Student: The target is the plastocyanin-like domain of outer membrane protein H.8 from Neisseria meningitidis serogroup B: GNCAATVESNDNMQFNTKDIQVSKACKEFTITLKHTGTQPKASMGHNLVIAKAEDMDGVFKDGVGAADTDYVKPDDARVVAHTKLIGGGEEASLTLDPAKLADGEYKFACTFPGHGALMNGKVTLVD

The starting nanobody is: QVQLVESGGGLVQPGGSLRLSCAASGITFSDVIMGWYRQAPGKQRELVARSISEDITVYADSVKGRFTISRDNDKSTVYLQMNSLKPEDTAVYYCNILELNLAEETVRGSWGQGTQVTVSS

Where do they meet?

Tutor: Mostly on target loops, around N12 and M13, S43 and M44, and F112 to L118. Numbering is sequential along each chain, not an antibody scheme. All structures and binding changes here are computed, not measured.

Student: What is your verdict on the nanobody mutation G109->Q?

Tutor: Favourable; predicted binding goes up, making this the baseline. Glycine in this CDR3 position has no steady contact, whereas glutamine just reaches target Q39 and M44. Nearby packing shifts too, so the longer polar side chain may help seat the loop.

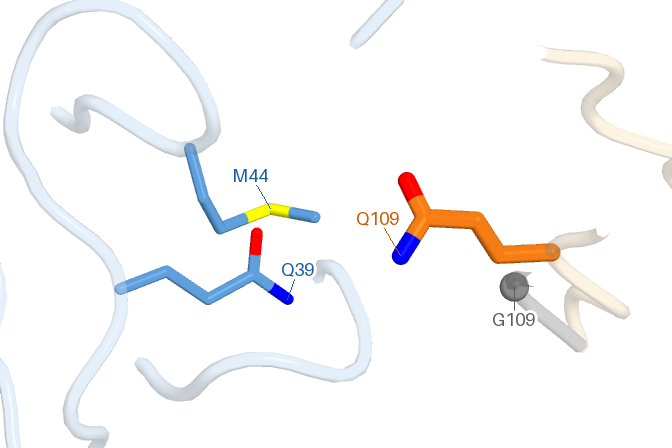
G109->Q beside target Q39 and M44, with the old side chain gray, the new orange and target residues blue. Dashes in these pictures mark polar contacts in a single prediction; only those that persist from model to model count as bonds in the text.

Student: Would I56->L/V107->A be preferred over the baseline?

Tutor: Yes, it is predicted to bind better and becomes the baseline. In CDR3, valine lies against target N12, M13 and L118. Alanine keeps M13 and hydrogen-bonds to N12 through its backbone, perhaps because less bulk lets the loop approach. Binder Q109 also gains a hydrogen bond to target Q39. In CDR2, L56 loses isoleucine's faint touch on target V64, though neither mutation is tested alone.

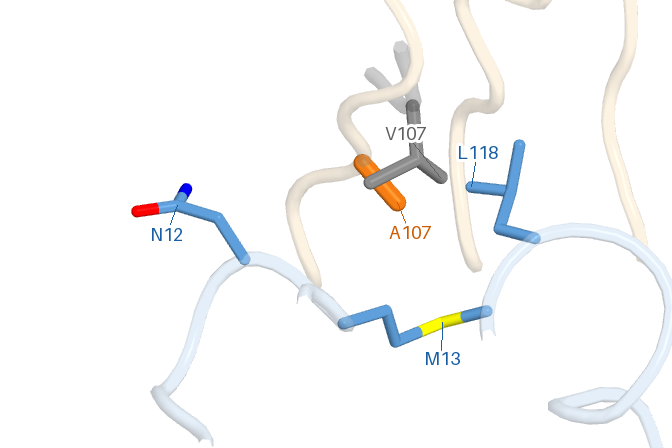
V107->A with target N12, M13 and L118.

Student: Would swapping to V32->T/I52->V/V58->A improve our hit?

Tutor: No, the prediction is a lateral change, so the baseline stays. Binder position 32 makes no steady contact either way. The shortened CDR2 side chains keep their partners: target P113 and G114 for V52, and V64 and P113 for A58.

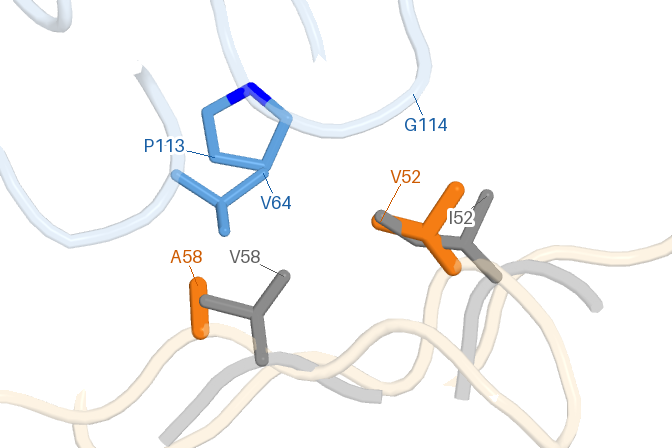
I52->V/V58->A with target V64, P113 and G114.

Student: How do you rate T106->S?

Tutor: Neutral; predicted binding is flat, and it is not kept. Threonine in CDR3 grazes target N12, Q14 and L118. Serine settles against Q14, but binder L100 loses target M13, possibly an even trade.

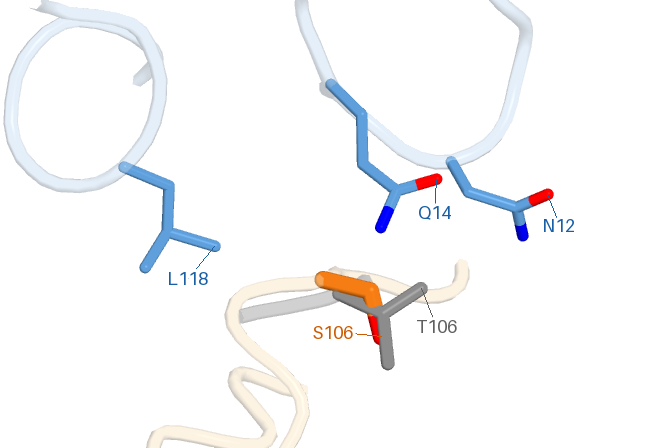
T106->S with target N12, Q14 and L118.

Student: Is S30->G/A107->V/Q109->E preferable to the baseline?

Tutor: No, the baseline is predicted to bind better. Valine restores packing on target L118 but gives up the backbone hydrogen bonds to N12. Glutamate loses glutamine's bonds to target Q39 and the S43 backbone, plausibly because its side chain cannot donate hydrogen bonds. Binder position 30 stays out of contact. The blame cannot be divided.

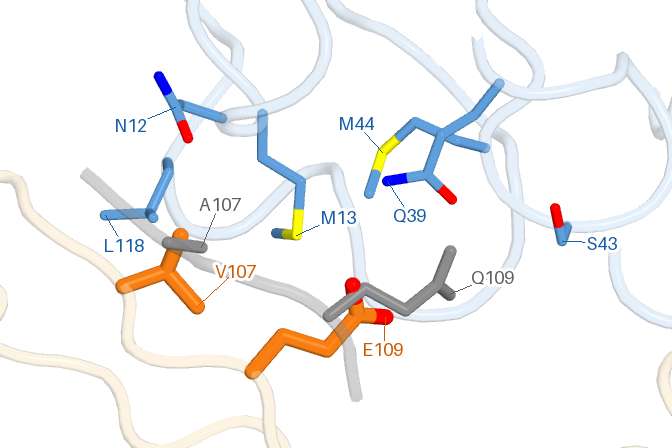
A107->V/Q109->E with target N12, M13, Q39, S43, M44 and L118.

Student: Would switching to I52->V/T106->S be an advance?

Tutor: No, a predicted setback. Binder V52 still meets target P113 and G114, and S106 again rests on target Q14. Since serine alone is neutral, valine may carry a cost, yet it is tolerated in the earlier triple mutant. The contacts leave this unexplained.

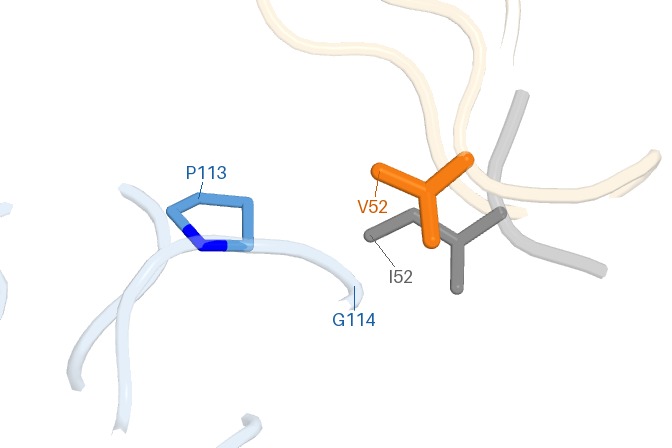
I52->V with target P113 and G114.

Student: What verdict would you give T28->K/D55->G?

Tutor: Unfavourable; computed binding goes down. Neither binder position, in CDR1 and CDR2 respectively, has a steady target contact before or after. Altered charge or loop flexibility might matter, but the contacts offer no reason.

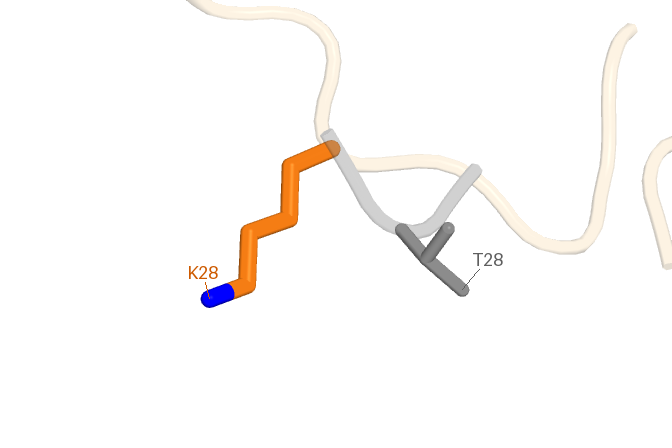
T28->K, with the old binder laid onto the new pose and no target residue close enough to draw.

Student: Would you choose I33->V/E104->H/T106->K over the baseline?

Tutor: No, the predictions favor the baseline. Shortening I33 in CDR1 removes its contact with target G114. Lysine retains only a graze of target L118, and binder position 104 stays clear. Binder A107 also loses its hydrogen bonds to target N12, so the mutations may unsettle CDR3.

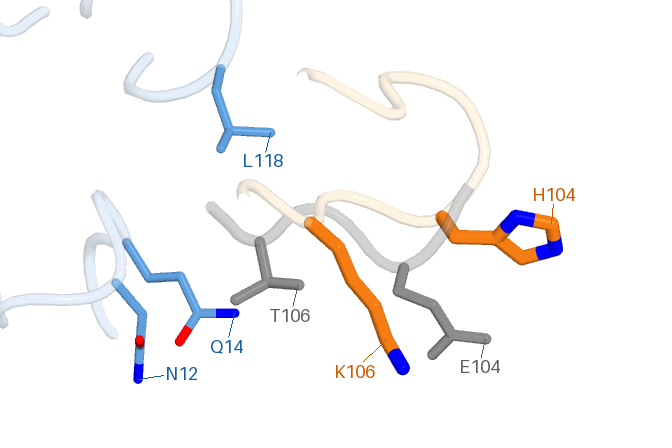
E104->H/T106->K with target N12, Q14 and L118.

Student: Would moving to L98->A/L102->I/Q109->F improve matters?

Tutor: No, a large predicted setback. In CDR3, A98 no longer reaches target M13, and I102 trades target L118 for A117. Phenylalanine lies against target N12, M13 and M44 but cannot make glutamine's hydrogen bonds, and binder A107 loses its bonds to N12. New hydrophobic contact apparently fails to repay these losses.

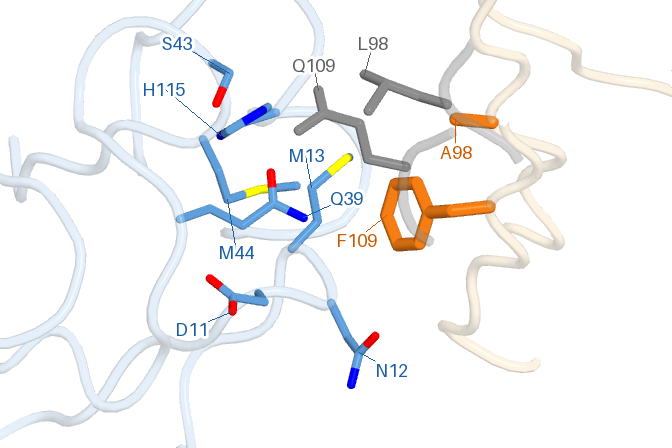
L98->A/Q109->F with target residues including N12, M13, Q39, S43 and M44.

Student: And your verdict on A107->H?

Tutor: Unfavourable; predicted binding falls sharply. Histidine presses against target N12, M13 and L118 and even hydrogen-bonds to the N12 backbone, but the bonds from the binder's own backbone disappear. Binder Q109 also loses target M44. This lone mutation suggests that a bulky side chain obstructs the close backbone pairing.

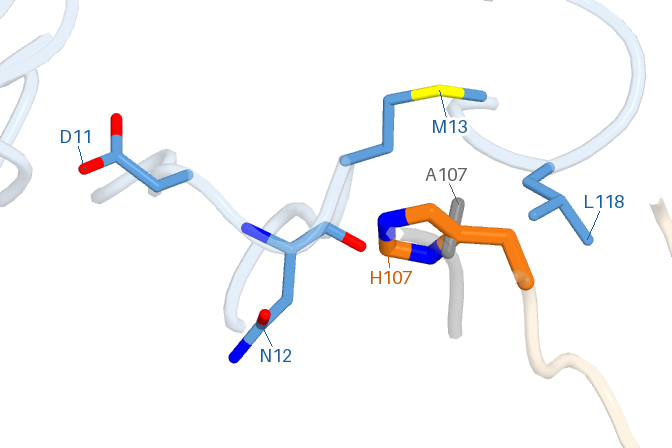
A107->H with target D11, N12, M13 and L118.

Student: Would L98->H/L100->I/E104->D be preferred?

Tutor: No, the baseline is expected to bind far better. Binder H98 and I100 both keep target M13, and position 104 still touches nothing steadily. However, binder A107 again loses its bonds to target N12. A polar ring and an earlier side-chain branch may fit around the methionine differently enough to shift the loop.

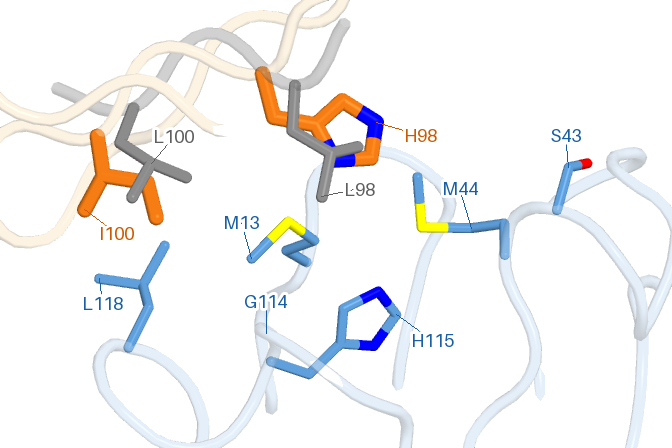
L98->H/L100->I with target residues including M13, M44 and L118.

Student: Would swapping to F29->D/E105->G/T106->S improve our hit?

Tutor: Yes, a predicted improvement, and it becomes the baseline. Glycine gives up glutamate's salt bridge to target K18 but keeps the backbone hydrogen bond to Q14, against which binder S106 now rests. Position 29 in CDR1 has no steady contact either way. Serine alone is neutral, so the other mutations or the combination presumably matter; glycine may let CDR3 turn more easily.

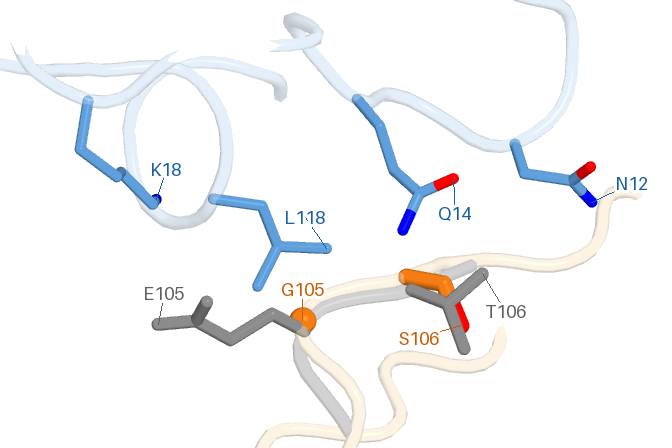
E105->G/T106->S with target N12, Q14, K18 and L118.

Student: How do you judge L98->N/A107->V?

Tutor: Unfavourable; modelled binding drops steeply. Polar asparagine only brushes target M13, where leucine sits snugly. Valine touches target N12 and M13 but again lacks alanine's backbone hydrogen bonds. Both probably loosen the hold on that target loop, though their shares are unknown.

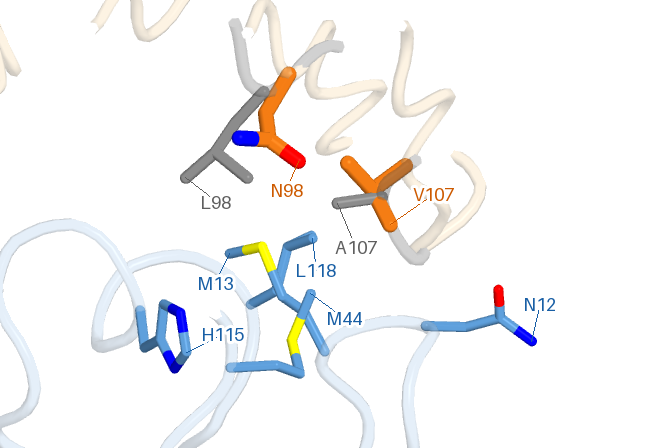
L98->N/A107->V with target N12, M13, M44, H115 and L118.

Student: Is L100->E/G105->R/A107->G a better choice than the baseline?

Tutor: No, the baseline is predicted to bind much better. The nanobody adopts a different pose. Its E100 meets target A117 instead of L118, R105 leaves target Q14 for D57, F60 and N120, and G107 loses target N12 and M13. Even with a new salt bridge to D57, the move seems a poor exchange, and no single mutation can be blamed.

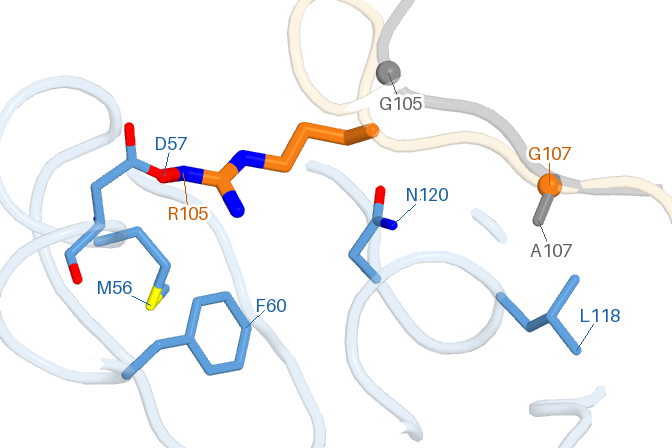
G105->R/A107->G with target residues including D57, F60, L118 and N120, the old binder laid onto the new pose.

Student: Would switching to R50->T/I52->V help?

Tutor: No, a predicted setback. Arginine in CDR2 hydrogen-bonds to the backbone of target P113, which threonine is presumably too short to reach. Framework L47 loses P113 too, while binder V52 keeps target P113 and G114. The lost bond is a plausible cause, but valine may contribute.

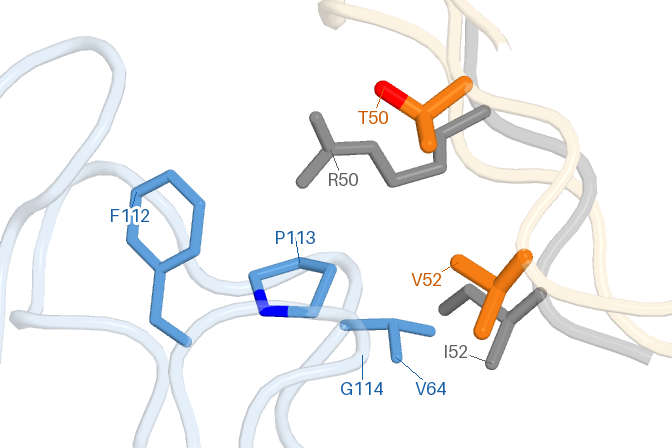
R50->T/I52->V with target V64, F112, P113 and G114.

Student: Which design comes out best overall?

Tutor: The one carrying F29->D/I56->L/E105->G/T106->S/V107->A/G109->Q. It is predicted to bind far better than the start, with a confidently modelled interface.

Its sequence is: QVQLVESGGGLVQPGGSLRLSCAASGITDSDVIMGWYRQAPGKQRELVARSISEDLTVYADSVKGRFTISRDNDKSTVYLQMNSLKPEDTAVYYCNILELNLAEGSARQSWGQGTQVTVSS

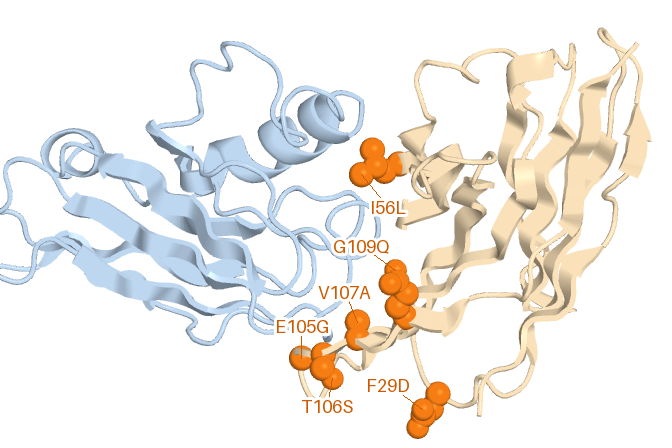
The final complex, with the target pale blue, the binder pale orange and side chains that differ from the start as orange spheres.

Student: So what does this target want from a binder?

Tutor: The predictions favor a CDR3 whose backbone lies close to target N12 and Q14, with alanine at binder 107 and small residues at 105 and 106. They favor glutamine at 109, hydrogen-bonding to target Q39, and leucines at 98 and 100 against target M13 and L118. Around target P113 and G114, they favor keeping the binder's hydrophobic I33 and I52 and the long hydrogen-bond donor R50.

They disfavor bulk at binder 107 and, on evidence from combined mutations only, replacing L98 with small or polar residues or Q109 with glutamate or phenylalanine. The salt bridge to target K18 appears dispensable, whereas every mutant that loses the backbone pairing with target N12 is predicted to bind worse.